Designing a nanobody against an S-protein homolog from Acereae

A tryptophan sits in a loop of the target, an S-protein homolog from Acereae, offering a broad ring and an NH that can donate a hydrogen bond. The site around it includes an acidic loop and strands bearing valines, threonines and a histidine. Our binder is a nanobody, and all its structures and binding effects here come from computation, with none measured.

The target sequence, which may be one domain of the protein: MAQTQPAASAIDLNPKYRVRITNEFSNNDDPLVIHCWSHDDDLGVHTLWMNNEWYWEFANKFLGRTHFVCNMTHGIKEKTVDVYDTYNNDLKCEREKKCNWSIREGGFLFFSEEKNSLIKYYDWW

The starting nanobody: QVQLVESGGGLVQAGGSLRLSCAASGFTLSINAMGWYRQAPGKEREFVAAINWDDGNTYYADSVKGRFTISRDNAKNTVYLQMNSLKPEDTAVYYCAVRLVTRRRPLPVLTYWGQGTQVTVSS

Here is the predicted structure of the unmutated complex.
């Protein structure tokens, strides 16, 4: 096909986004167990041992909210949090289209595009 | 009632091998992962190896990579630890752990521990 550019760009111009969750606890006493979903999709249960990561990619809806929620468990700690949300300026990751989460003993760290650094976005408590 | 039955420990000379097994029973929940931990006298318990039940992926502590192999038998809810090239510093009580999840969500992760099996490696 001589139209490599038109085929790629003509099919789908929706930008692709990625959410990545990395277990950065200091040891493997317990794994990080995550279960993520949106209104449209259940992404299943994923078990991350230390320094392992899981990510998924998606295109935002043409109209409406794109919103991913994850339940995360580490040992006796458990929390359900938003990890992507087009209605939250912090969590829509518009510049790099990548929301990077680092999950640790100290909390849920999120890479802030504005600050160009990891910040503690949620606590376990 | 959840039960973990560990076996395969014992006394072995350095350079030798042992195979541990751990069978889990007494639950209707799904297995999320099984693994092995160890604790030497006067030391904290440390992670040895784990296997995720859904995809079979395995994970090892750096100190045992290349020497130990974790495997499973799904039909028997059993995990194995093949320990090769054993060293005196491998001497410890080895504990099996099972992590269970409900099939409904949202779910807690429940961890149960075996009673331990002694592994002693003499020089």

Residues are numbered sequentially along each chain, without an antibody numbering scheme. The tryptophan is the target's W49, and the acidic loop runs from N28 to P31. Each candidate makes one substitution in the running best, initially the starting nanobody, and is compared with it.

1. What does R to Q at position 99, in the binder's CDR3, do? Computed binding goes down sharply. The arginine forms a salt bridge with the target's D30, hydrogen-bonds to the backbone of D29 and lies against P31. Glutamine is shorter and neutral, and the complex can no longer be placed with confidence, so we cannot tell which lost property matters.

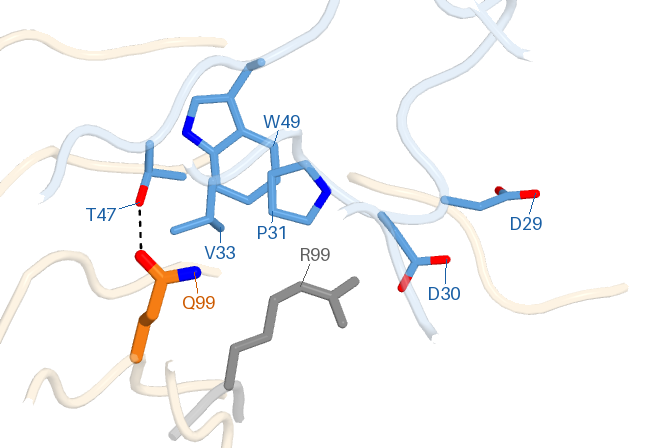
R to Q at position 99 near the target's D29, D30 and P31, with the old side chain gray, the new one orange and target residues blue. Dashes in these pictures mark polar contacts in a single prediction; some don't hold up in repeat predictions, and the text doesn't count them.

2. How does N to L at position 52, in CDR2, fare? It ranks far lower. The binder's asparagine rests on the target's T47 and hydrogen-bonds to both its backbone and W49. Leucine is similar in size but has no polar group, and no reliable pose emerges. Losing the hydrogen bonds is the likely cause.

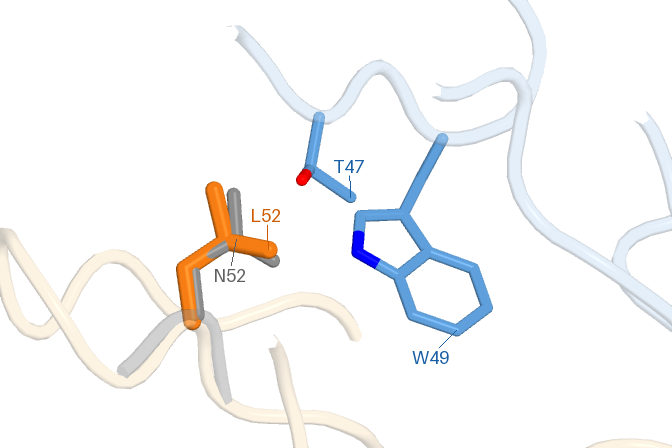
N to L at position 52, laid onto the earlier pose beside the target's T47 and W49.

3. And N to I at position 52? This too is predicted to be severely damaging, with no trustworthy arrangement of the complex. Isoleucine branches closer to the backbone than leucine, yet is equally unable to hydrogen-bond to the target's T47 and W49. Apparently neither hydrophobic shape can stand in for the amide.

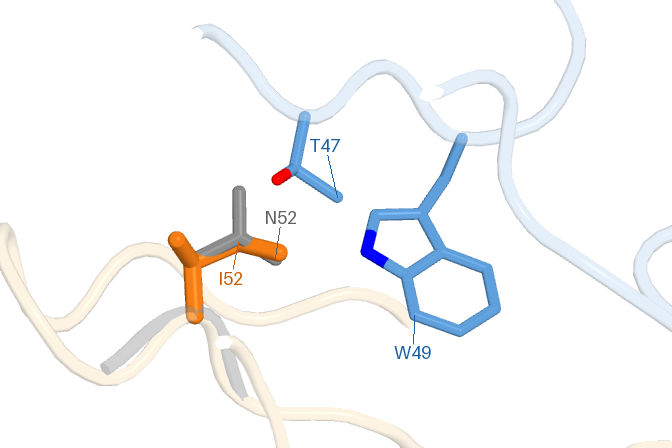
N to I at position 52, laid onto the earlier pose beside the target's T47 and W49.

4. What about R to E at position 99? The candidate ranks far lower, and its binding mode is uncertain. Glutamate puts a negative charge where arginine met the target's D29 and D30, so repulsion is plausible. But neutral glutamine also does badly, which suggests that both lack something else, perhaps the reach or bulk to cover P31.

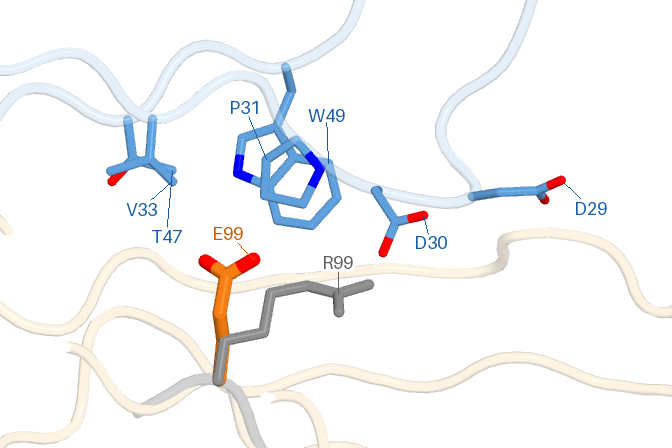
R to E at position 99, laid onto the earlier pose near the target's D29, D30 and P31.

5. What follows from N to A at position 32, in CDR1? Computed binding goes up by a large margin. The asparagine hydrogen-bonds to the target's T47, whereas alanine only grazes it, and the binder's V101 now settles against the target's V45. The smaller side chain may let the loops seat better, a gain that seems to outweigh the lost bond. This becomes the running best.

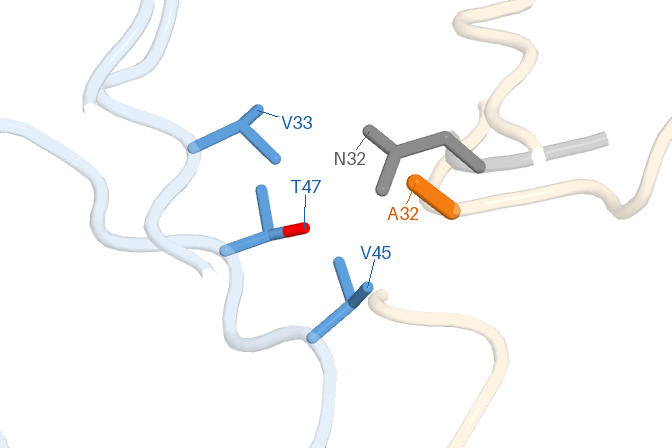
N to A at position 32, with the target's V33, V45 and T47.

6. Where does P to R at position 106, in CDR3, leave us? It is predicted to be tolerated, with about the same rank. Proline only brushes the target's N71 and E78. Arginine reaches T80, but the binder's V101 loses its contact with V45. The gain and loss may cancel, and we keep the proline.

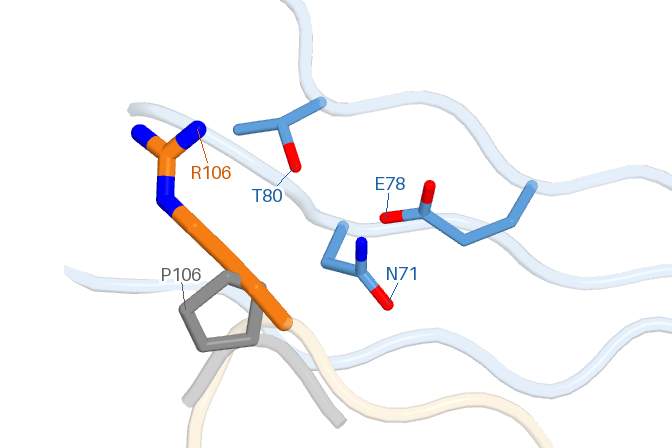
P to R at position 106, with the target's N71, E78 and T80.

7. How does R to Y at position 99 compare? It is computed to be favorable. Tyrosine gives up the salt bridge to the target's D30 and the hydrogen bond to D29, but stays against P31 and adds contact with W49. Aromatic rings pair well with both proline and tryptophan. Taken with glutamine and glutamate, this suggests that covering that surface matters more than positive charge. Y99 joins A32 in the running best.

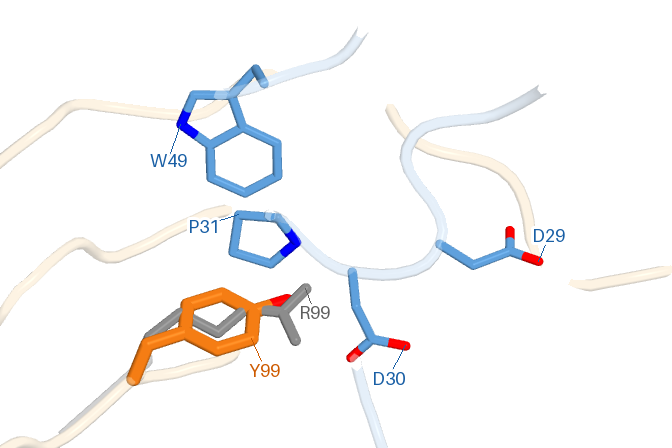
R to Y at position 99, with the target's D29, D30, P31 and W49.

8. What is the effect of Y to P at position 59, in CDR2? Computed binding is essentially unchanged. Tyrosine lies against the target's W49 and N52. Proline keeps only the W49 contact, while the binder's N57 gains a hydrogen bond to the target's N52, possibly making up the difference. The tyrosine stays.

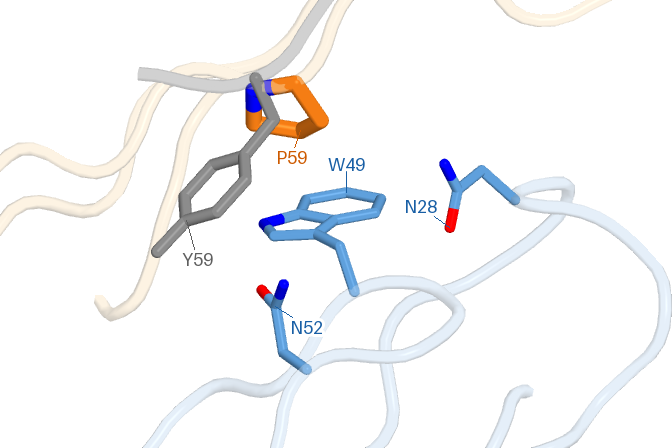
Y to P at position 59, with the target's N28, W49 and N52.

9. What happens with A to E at position 33, in CDR1? Computed binding falls steeply. The alanine sits in light contact with the target's T47 and W49, and with glutamate there is no dependable pose to inspect. A longer, charged side chain probably crowds this spot or is buried without a partner, though one substitution cannot separate size from charge.

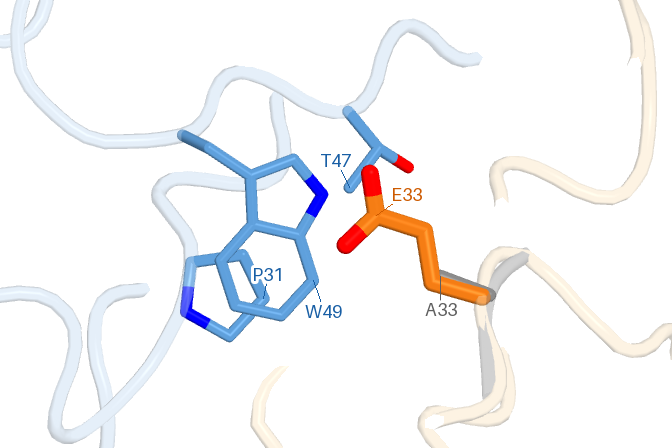
A to E at position 33, laid onto the earlier pose near the target's P31, T47 and W49.

10. What do we get from Y to F at position 59? The candidate ranks about level with the running best. Phenylalanine lacks only the hydroxyl, and its ring meets the target's W49 and N52 as tyrosine's does. The hydroxyl appears to add little, and the substitution is not carried forward.

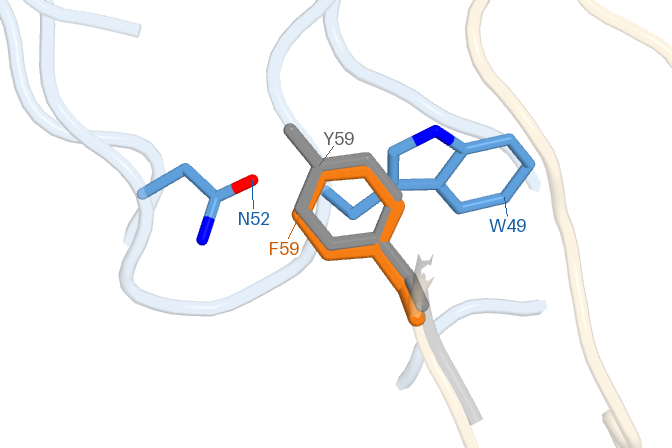
Y to F at position 59, with the target's W49 and N52.

11. How about V to I at position 109, in CDR3? It is computed to be unfavorable. Both side chains rest on the target's V33 and T73, so the contacts do not explain the drop. Perhaps valine already fills the space and the extra carbon strains the fit.

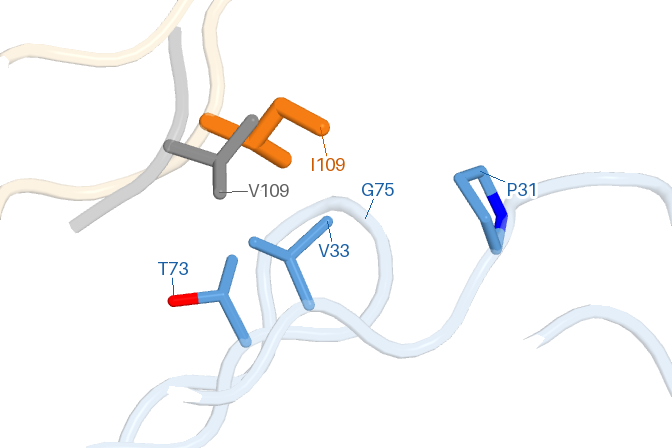
V to I at position 109, with the target's P31, V33, T73 and G75.

12. What does Y to Q at position 59 bring? The rank hardly moves. Glutamine still leans on the target's W49, and it meets the target's N52 with a hydrogen bond in place of tyrosine's ring contact. Polar and nonpolar contacts seem to serve about equally here, and the running best is unchanged.

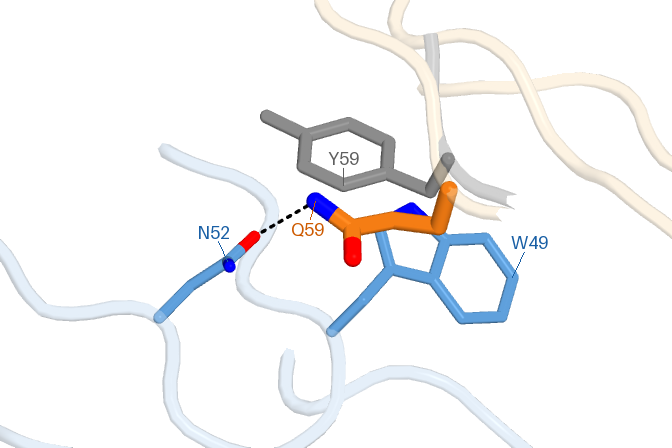
Y to Q at position 59, with the target's W49 and N52.

13. How does R to Q at position 103, in CDR3, turn out? It is predicted to be tolerated, without a gain. Arginine only skims the target's H35, D42 and V45, and glutamine does the same while also brushing G44. With no salt bridge to D42 to lose, the charge probably contributes little. We retain the arginine.

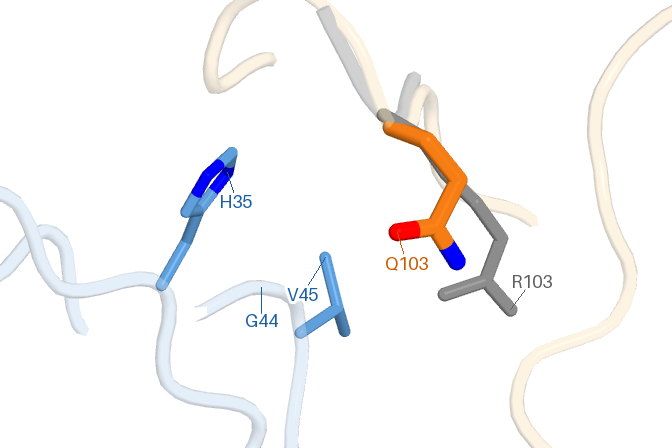
R to Q at position 103, with the target's H35, G44 and V45.

14. What comes of N to S at position 52? It ranks far below the running best. Serine makes only faint contact with the target's T47 and loses the hydrogen bonds to its backbone and to W49. The binder's A33 now rests on T47, evidently without compensating. Leucine and isoleucine lack polarity and serine is short, so the position seems to need a polar group with asparagine's reach.

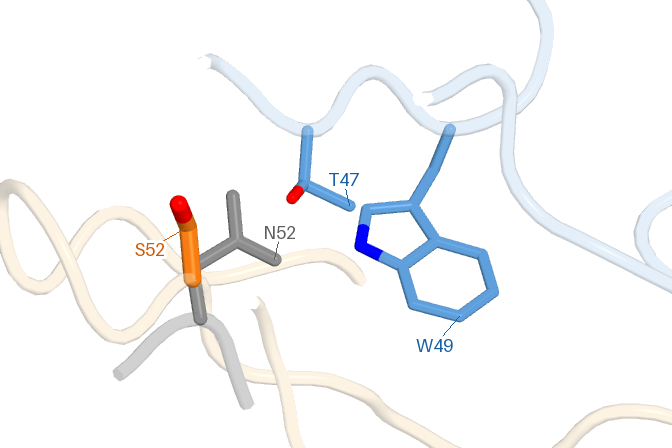
N to S at position 52, with the target's T47 and W49.

15. What about P to L at position 108, in CDR3? This is predicted to be advantageous. Proline lies against the target's E78, while leucine makes no consistent contact with the target. Its neighbor, the binder's L107, now nestles against the target's V33, I34 and H35. Removing proline's ring plausibly frees the loop to lay L107 on that strand, making the benefit indirect. L108 is carried into the running best.

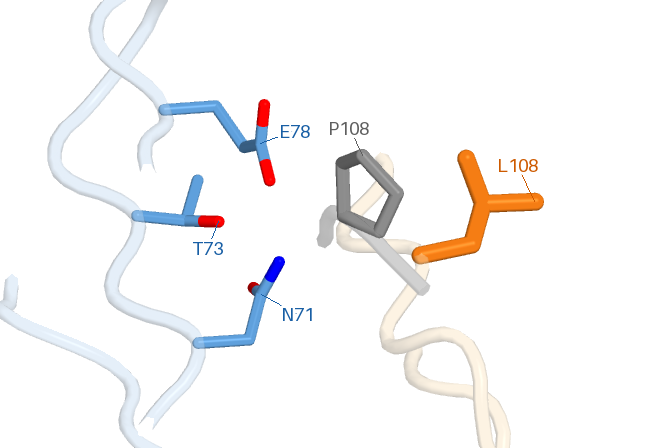
P to L at position 108, with the target's N71, T73 and E78.

16. How does T to H at position 111, in CDR3, fare? Computed binding holds about steady. Threonine just brushes the target's D30, and histidine hydrogen-bonds to it. Such a bond may earn little because water competes for both partners, and the substitution is not kept.

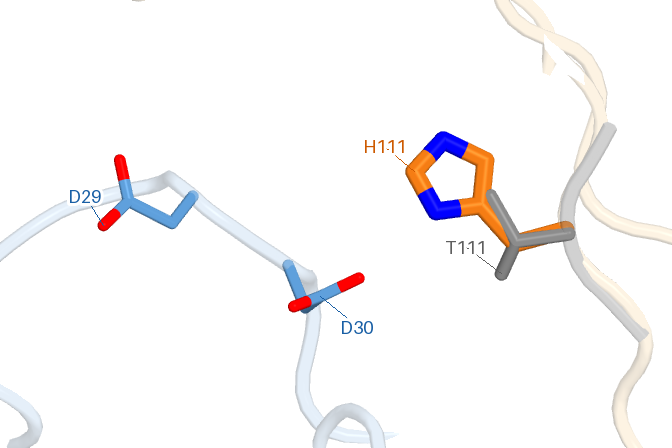
T to H at position 111, with the target's D29 and D30.

17. And T to N at position 111? Again the rank is about the same. Asparagine, like threonine, makes only glancing contact with the target's D30. The position seems indifferent among these polar side chains, and threonine remains.

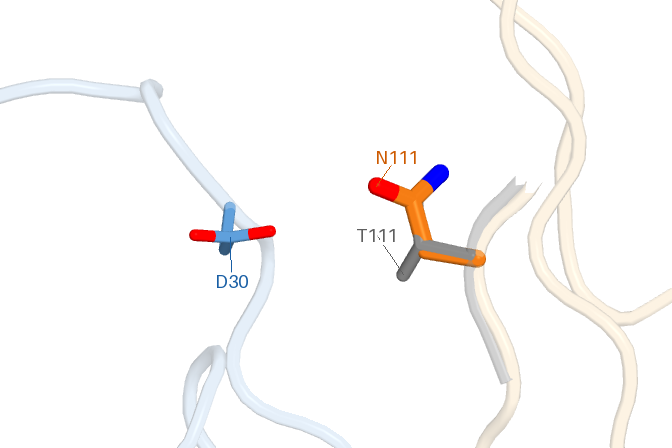
T to N at position 111, with the target's D30.

18. What happens with Y to I at position 59? It is predicted to be tolerated, ranking much like the running best, and is not adopted. Isoleucine keeps contact with the target's W49 and lets go of the target's N52. Every side chain tried here reaches W49, which may be all the position requires.

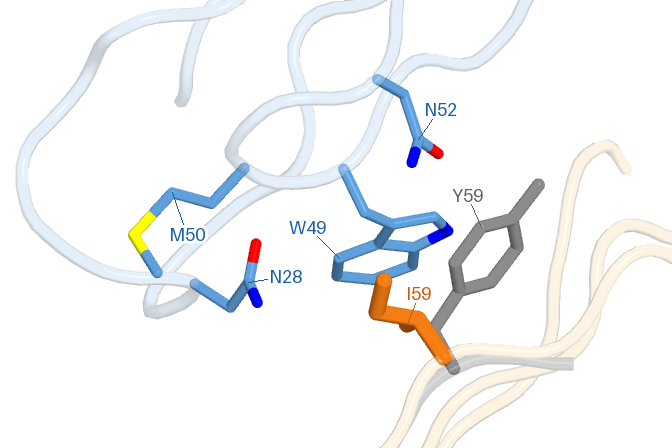
Y to I at position 59, with the target's N28, W49, M50 and N52.

The best design overall is candidate 15, which combines N to A at position 32, R to Y at position 99 and P to L at position 108. It ranks far higher than the start, and its interface is predicted with confidence.

Its sequence: QVQLVESGGGLVQAGGSLRLSCAASGFTLSIAAMGWYRQAPGKEREFVAAINWDDGNTYYADSVKGRFTISRDNAKNTVYLQMNSLKPEDTAVYYCAVYLVTRRRPLLVLTYWGQGTQVTVSS

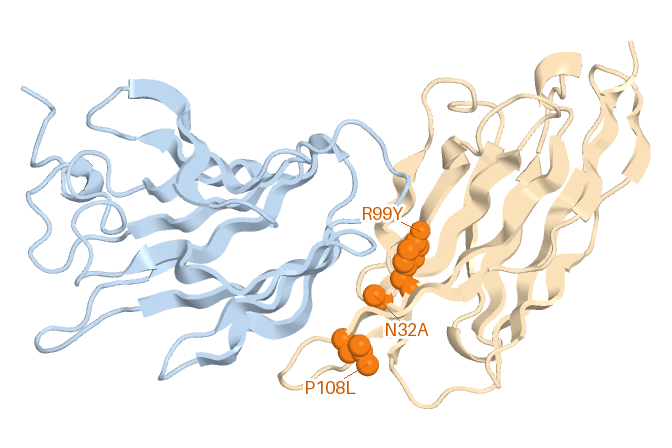
The whole final complex, with the target pale blue, the binder pale orange and the side chains that differ from the start as orange spheres.

So what does this target want from a binder? The predictions favor enclosing its W49, here with the binder's F47, A50, Y59 and Y99. Asparagine is preferred at binder position 52, where it hydrogen-bonds to W49 and the backbone of T47. Position 99 does best with a large aromatic spanning the target's P31 and W49, while position 59 accepts varied side chains that reach the tryptophan. Alanine suits binder positions 32 and 33.

Along the target's strands, the predictions favor hydrophobic contact from CDR3: V101 on V45, L107 across V33, I34 and H35, and V109 on V33 and T73, with leucine at position 108 apparently helping the loop to fit. The binder's Y37 hydrogen-bonds to the backbone of the target's N28 and D29, and its R105 lies against W37 and forms a salt bridge with D42, though neither is tested by substitution.

The computed results argue against leucine, isoleucine or serine at binder position 52, glutamine or glutamate at 99, glutamate at 33 and, less strongly, isoleucine at 109. The substitutions tried at 103, 106 and 111 make little difference. Here the predictions favor a close fit around the tryptophan and along the strands, even at the cost of a hydrogen bond or salt bridge, provided the binder's N52 stays in place.